Scientist: The target is RNA polymerase subunit sigma-54 from Cryomorphaceae: MDKTIQPVNFNASQDLLIHVGEIFDKLDKFNDKIVSADIYLKSLRETPTKEKKIEVRLFIPGKDIFIEQQADSFISAAQQAFDRLKVIIIKDKEKQKSY

The starting nanobody is: QVQLVESGGGLVQAGDSLRLSCAASGRTDSLQTMAWFRQAPGKEREFVAAIKLVGGKTYYADSVRGRFTISKDNAKNTVNLRMNSLKSEDTAIYYCAASGAILGRHAARPEAYNYWGQGTQVTVSS

The predicted pose of the binder on its target:
């Protein structure tokens, strides 16, 4: 899938953005209708365990799927968001009734 | 900070080819996407082409697809625009732009880019 990965109001390392991209690339294994993803990385003023947030919007023909996930790191947030999205896109594929 | 310097503009005839270059300097290790935009007199700035610096995926405006080629030279921190089969409507100031974001479907949006060059004039005569 094509991806936008945007750090919001901070400079992210190249390694972080590549790693986040690699995590979400795995979604293609479970649903081949995903056109693109918009992924936003935000630092929050929260407790240390919820200091980082990732917002993910998947574009599938006919609709958007949006989630957000907080964790103590962007990689942990991305992995948790991936797990949640995997369940959603598998269910979406099974429920597809129109174009 | 990142500085972008365009070069290679000039006056050419329709049907000619031209190669633009954009050299990036400063803290270039944070850059993820580079692009070319253009602005003709009396028109809004429009997207021309973009490239992801990792992986090299390219994006083109429909008006230039098949005629223009964007490419990168990571060793020199340079992005190039090869423009073939130039037409009078290609006359514009061409701007190099760069972003610290990996830009997919938003690569055509000028607002997605943090750094801009001063531009280089391309004039295509009949």
């Amino acid at each position: 899938m094509d991806k936008t990965i945007q750090p919001v109001n901070f400079n992210a390392s190249q390694d972080l953005l590549i790693h986040v991209g690699e995590i979400f690339d795995k979604l293609d294994k479970f649903n081949d209708k995903i056109v693109s993803a918009d992924i936003y990385l935000k630092s929050l003023r929260e407790t240390p365990t919820k200091e980082k947030k990732i917002e993910v919007r998947l574009f599938i023909p006919g609709k958007d799927i949006f989630i957000e996930q907080q964790a103590d790191s962007f990689i942990s947030a991305a992995q948790q968001a991936f797990d949640r999205l995997k369940v959603i896109i598998i269910k979406d594929k099974e429920k597809q009734k129109s174009y | 900070q990142v500085q972008l310097v365009e070069s290679g503009g000039g006056l050419v005839q329709a049907g000619d080819s031209l190669r633009l270059s954009c050299a990036a300097s400063g803290r270039t290790d944070s850059l993820q996407t580079m692009a070319w935009f253009r602005q003709a007199p009396g028109k809004e700035r429009e997207f021309v082409a973009a490239i992801k610096l990792v992986g090299g995926k390219t994006y083109y405006a429909d008006s230039v697809r098949g005629r223009f080629t964007i490419s990168k030279d990571n060793a020199k921190n340079t992005v190039n625009l090869r423009m073939n089969s130039l037409k009078s409507e290609d006359t514009a100031i061409y701007y190099c732009a760069a972003s610290g974001a990996i830009l997919g479907r938003h690569a055509a949006r000028p607002e997605a880019y943090n750094y801009w060059g001063q531009g280089t004039q391309v004039t295509v005569s009949s």

How does it sit?

Colleague: Its CDR3 runs along a target strand, with I102 and G104 pairing backbones with target I5 and K3. Binder K52, K57 and Y59 gather around target D2, while R105 and H106 engage target D38. Binder Q32 and V54 rest on a target helix, at L17 and I18. Numbering is sequential along each chain, not an antibody scheme. All structures and binding effects here are predicted, not measured.

Scientist: The first round is L103N. The leucine only grazes target K3, T4 and Q6.

Colleague: It is expected to hurt. No reliable pose emerges, so contacts cannot say why.

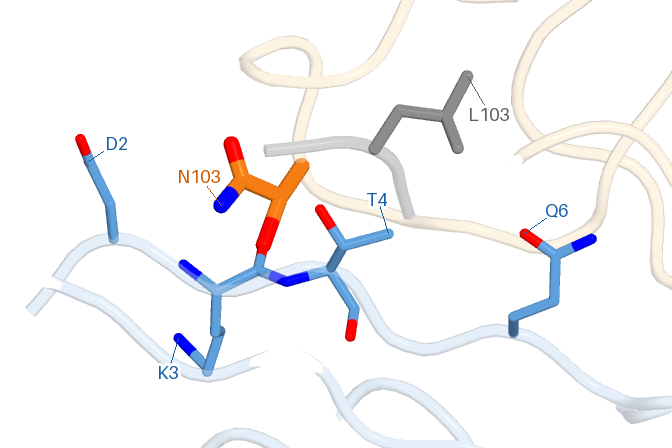
L103N near target K3, T4 and Q6, with the old side chain gray, the new orange and the target blue. The close-ups each come from a single predicted structure, whose polar contacts are dashed; the description keeps to bonds found in a majority of the models.

Scientist: And I102D? Besides its backbone bond, the isoleucine lies against target I5 and L17.

Colleague: That is expected to hurt, and the pose is uncertain. A charge probably suits this hydrophobic patch poorly.

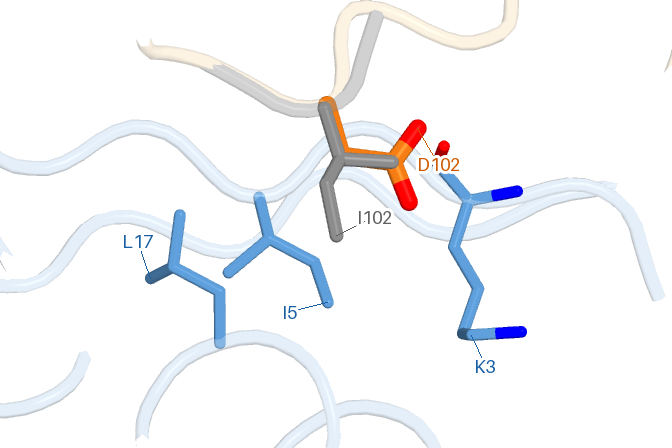
I102D, overlaid on the earlier pose, near target I5 and L17.

Scientist: What about Q32F, in CDR1, where glutamine touches target L17?

Colleague: It is expected to help greatly, and becomes the template for later mutations. Phenylalanine contacts both target Q14 and L17, its ring likely covering more of the helix.

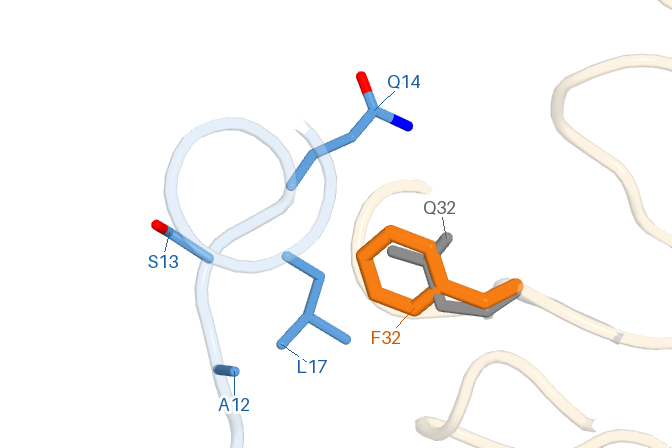
Q32F beside target Q14 and L17.

Scientist: K57Y replaces a CDR2 lysine salt-bridged to target D2.

Colleague: The mutation is expected to hurt. Tyrosine finds no lasting contact, and binder K52 also lets go of target D2 and K3. Losing both bridges to that aspartate may be the cost.

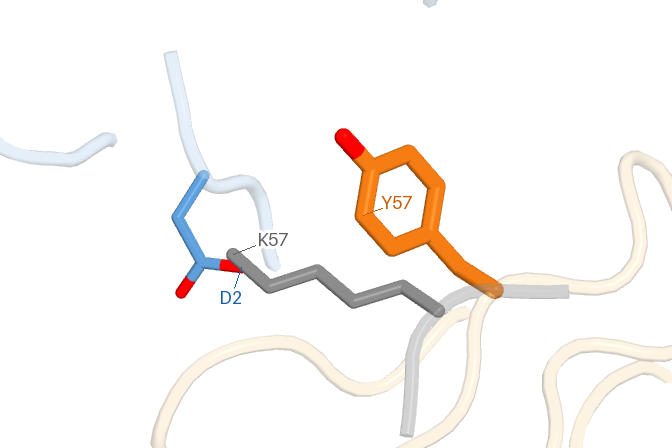
K57Y near target D2.

Scientist: And K52L? That lysine bridges to target D2 and hydrogen-bonds to the K3 backbone.

Colleague: Little change is expected, so the template stays. Leucine makes no stable contact and binder G104 loses its strand bonds, but new contacts may compensate, including binder V54 with target Q14 and L103 with target T4.

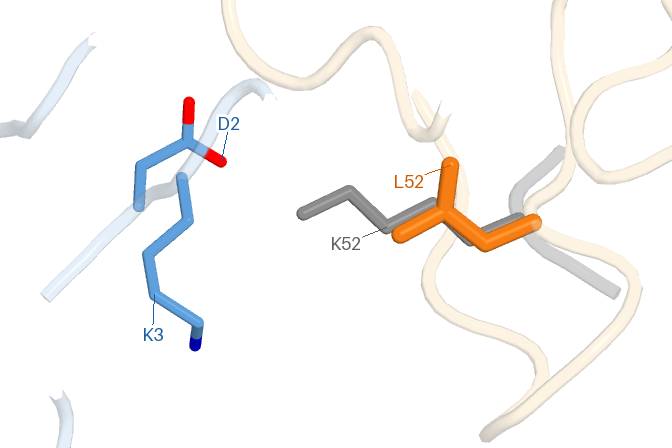
K52L near target D2 and K3.

Scientist: G100E changes a CDR3 glycine that brushes target P7 and L17.

Colleague: It is expected to hurt. Glutamate merely skims those residues and target N11, perhaps bringing in a charge without a good partner.

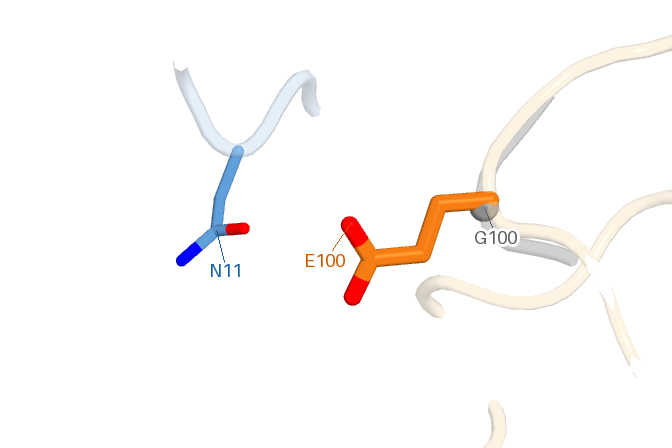
G100E near target N11.

Scientist: How does I102M fare, at the contact with target I5 and L17?

Colleague: Methionine is expected to hurt. It keeps the backbone bond and packing with I5 but misses L17, suggesting that shape matters as well as hydrophobicity.

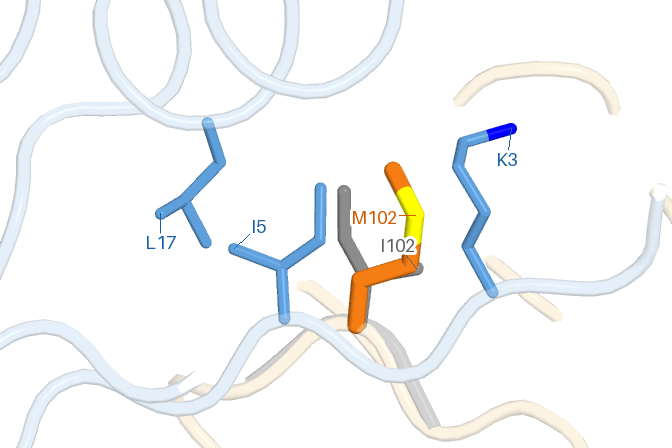
I102M near target I5 and L17.

Scientist: This round pairs D29T with G104D. The aspartate grazes target Q14, and the glycine backbone bonds to target K3 and T4.

Colleague: Together they are expected to hurt badly. T29 still only grazes Q14. D104 bonds to K3 but loses T4 and sits near the negative target D2, whose bonds to binder K52 and Y59 disappear. Repulsion is plausible, though neither mutation is tested alone.

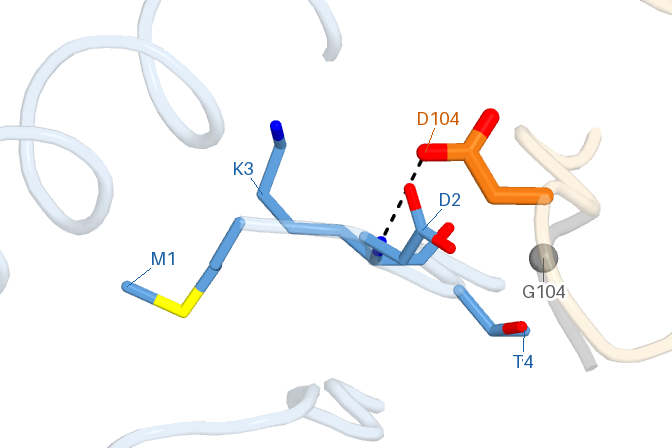
G104D near target D2, K3 and T4.

Scientist: What of F32L with I102V? Phenylalanine covers target Q14 and L17, and isoleucine covers target I5 and L17.

Colleague: The pair is expected to hurt considerably. L32 keeps both partners, while V102 holds I5 but loses L17. Smaller side chains probably fill the space less well, but the blame cannot be divided.

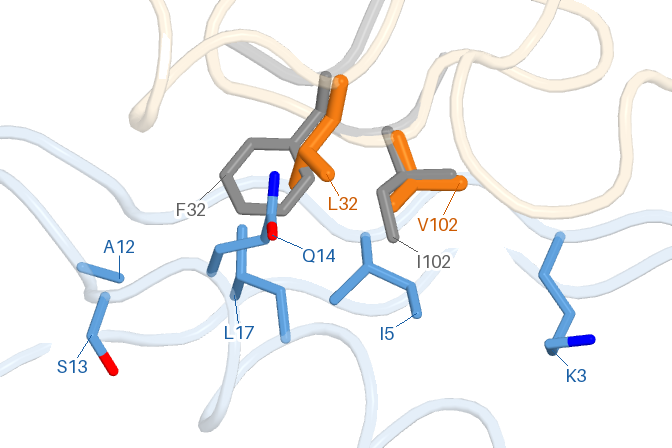
F32L and I102V near target I5, Q14 and L17.

Scientist: R105S replaces an arginine that salt-bridges to target D38 and leans on target F59.

Colleague: That is expected to hurt a great deal. Serine hydrogen-bonds to D38, and its backbone to target D2, but these apparently cannot replace the charge pairing and F59 packing. Binder K52 also loses its bond to target K3.

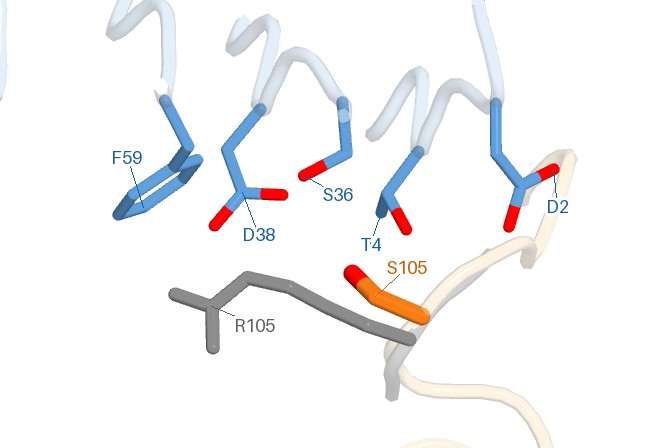
R105S near target D2, D38 and F59.

Scientist: I102D returns, now alongside F32, again replacing the isoleucine on target I5 and L17.

Colleague: Again it is expected to hurt. Aspartate retains I5 but not L17, and both lysine bridges to target D2 vanish. New contacts with target N11 and Q14 seemingly fall short of compensating.

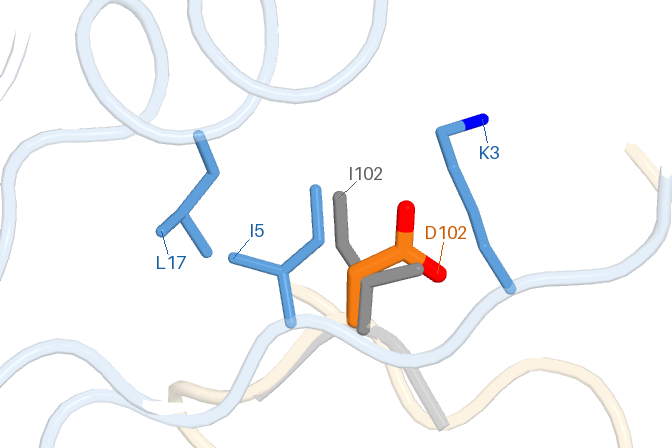
I102D near target K3, I5 and L17.

Scientist: And L103R with G104R? The leucine skims target K3, T4 and Q6, while the glycine bonds to K3 and T4.

Colleague: They are expected to hurt severely, with no dependable pose. Two long, charged side chains might disrupt the strand pairing, but their separate effects are unknown.

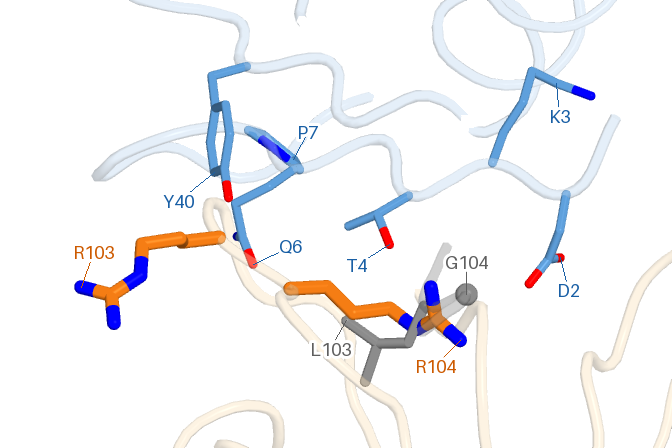
L103R and G104R, overlaid on the earlier pose, near target D2, K3, T4 and Q6.

Scientist: S30I changes a CDR1 serine with no consistent target contact.

Colleague: This one is expected to help, and joins the template. Isoleucine settles against N11 in a target loop, likely extending the interface at its edge.

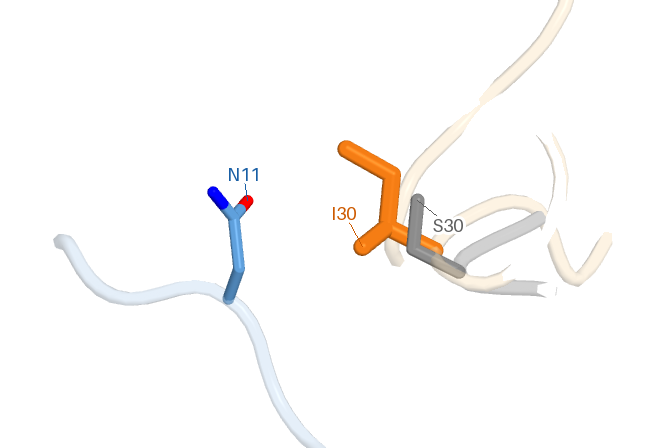
S30I beside target N11.

Scientist: What about L103Y, where leucine lightly touches target K3 and T4?

Colleague: Tyrosine is expected to hurt badly, and leaves the pose unresolved. Leucine's sparse contacts do not explain this, though it may support the shape of CDR3.

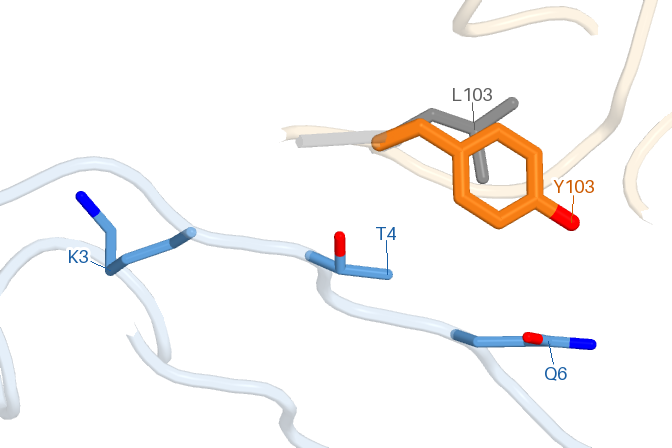
L103Y near target K3, T4 and Q6.

Scientist: A112F alters a CDR3 alanine that has no regular partner on the target.

Colleague: It is expected to hurt. The ring reaches target Q6, but binder K52 loses its bond to target K3, and Y59 its packing against target D2. Those losses may outweigh the gain.

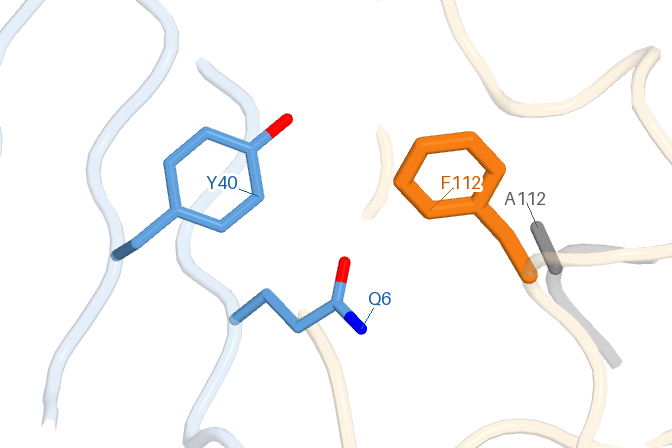
A112F near target Q6 and Y40.

Scientist: Next come K52Q and G100K. The old lysine bonds to target D2 and K3, and the glycine brushes target P7 and L17.

Colleague: The combination is expected to help, and both enter the template. Q52 only grazes K3, K100 hydrogen-bonds to target N11, and the binder R105 backbone bonds to D2. Lysine's reach toward N11 may be useful, but neither mutation can be credited alone.

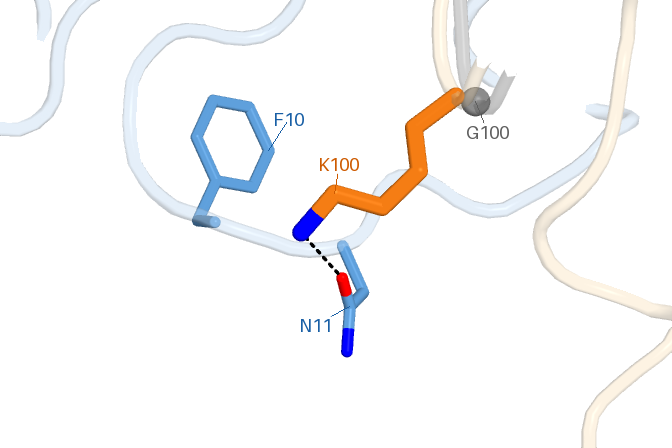
G100K near target F10 and N11.

Scientist: And G104F, at the glycine whose backbone bonds to target K3 and T4?

Colleague: It is expected to hurt. Phenylalanine touches target D2 and S36 and keeps the T4 bond, but the K3 pairing goes, as do the bonds from binder Y59 and R105 to D2. Its bulk probably displaces the loop.

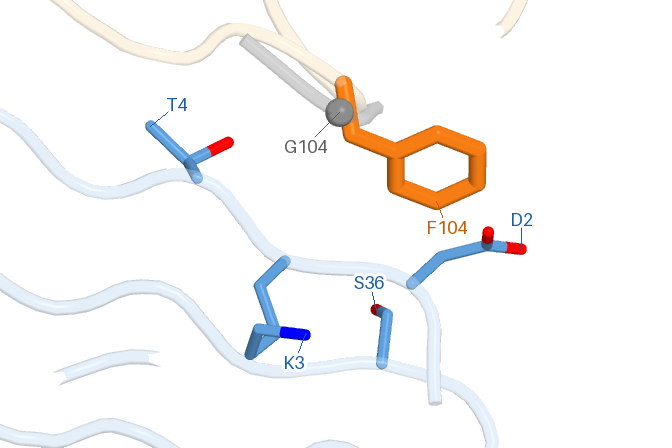
G104F near target D2, K3, T4 and S36.

Scientist: What does I102Y do, in place of the isoleucine on target I5 and L17?

Colleague: That is expected to hurt greatly. Tyrosine keeps the backbone bond to I5, but rests against target K3 instead of I5 and L17. The ring likely fits that patch poorly.

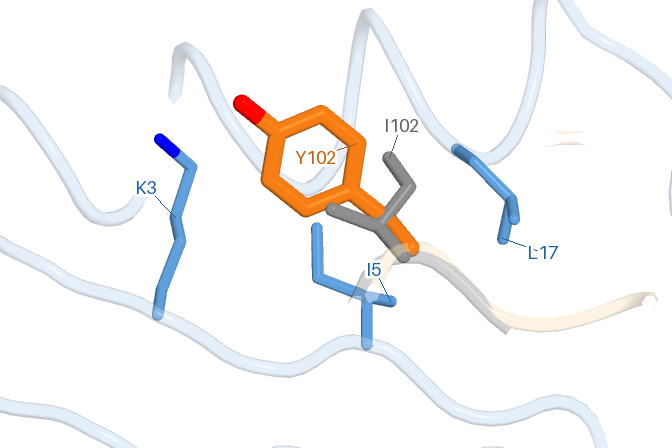
I102Y near target K3, I5 and L17.

Scientist: Which design comes out best?

Colleague: The one carrying S30I, Q32F, K52Q and G100K: QVQLVESGGGLVQAGDSLRLSCAASGRTDILFTMAWFRQAPGKEREFVAAIQLVGGKTYYADSVRGRFTISKDNAKNTVNLRMNSLKSEDTAIYYCAASKAILGRHAARPEAYNYWGQGTQVTVSS

It is predicted to bind far better than the start, with a confidently modelled interface.

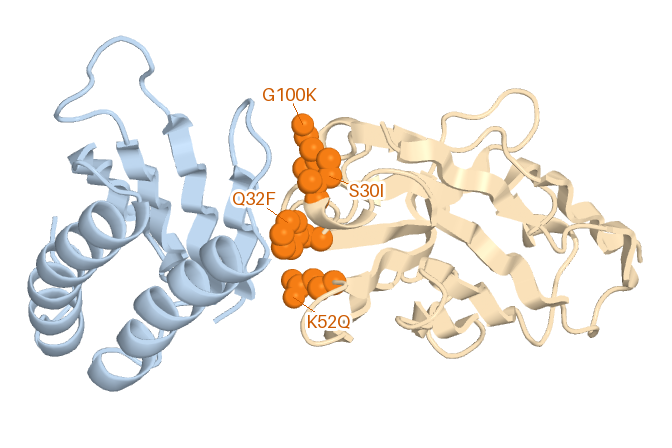
The final complex, with the target pale blue, the binder pale orange and the mutated side chains as orange spheres.

Scientist: So what does this target want from a binder?

Colleague: The predictions favor a CDR3 paired with the target strand at K3 to I5. That means isoleucine at binder position 102 to reach target L17, leucine at 103, glycine at 104, and arginine at 105 for target D38 and F59. In CDR1 they favor an aromatic ring at 32 against the helix and isoleucine at 30 against target N11. Binder K57 is worth keeping for target D2, whereas K52 is replaceable, and glutamine there is favored together with lysine at 100.

They disfavor acidic residues at binder positions 100 and 102, added bulk at 104 or 112, and replacing L103 just because it touches so little.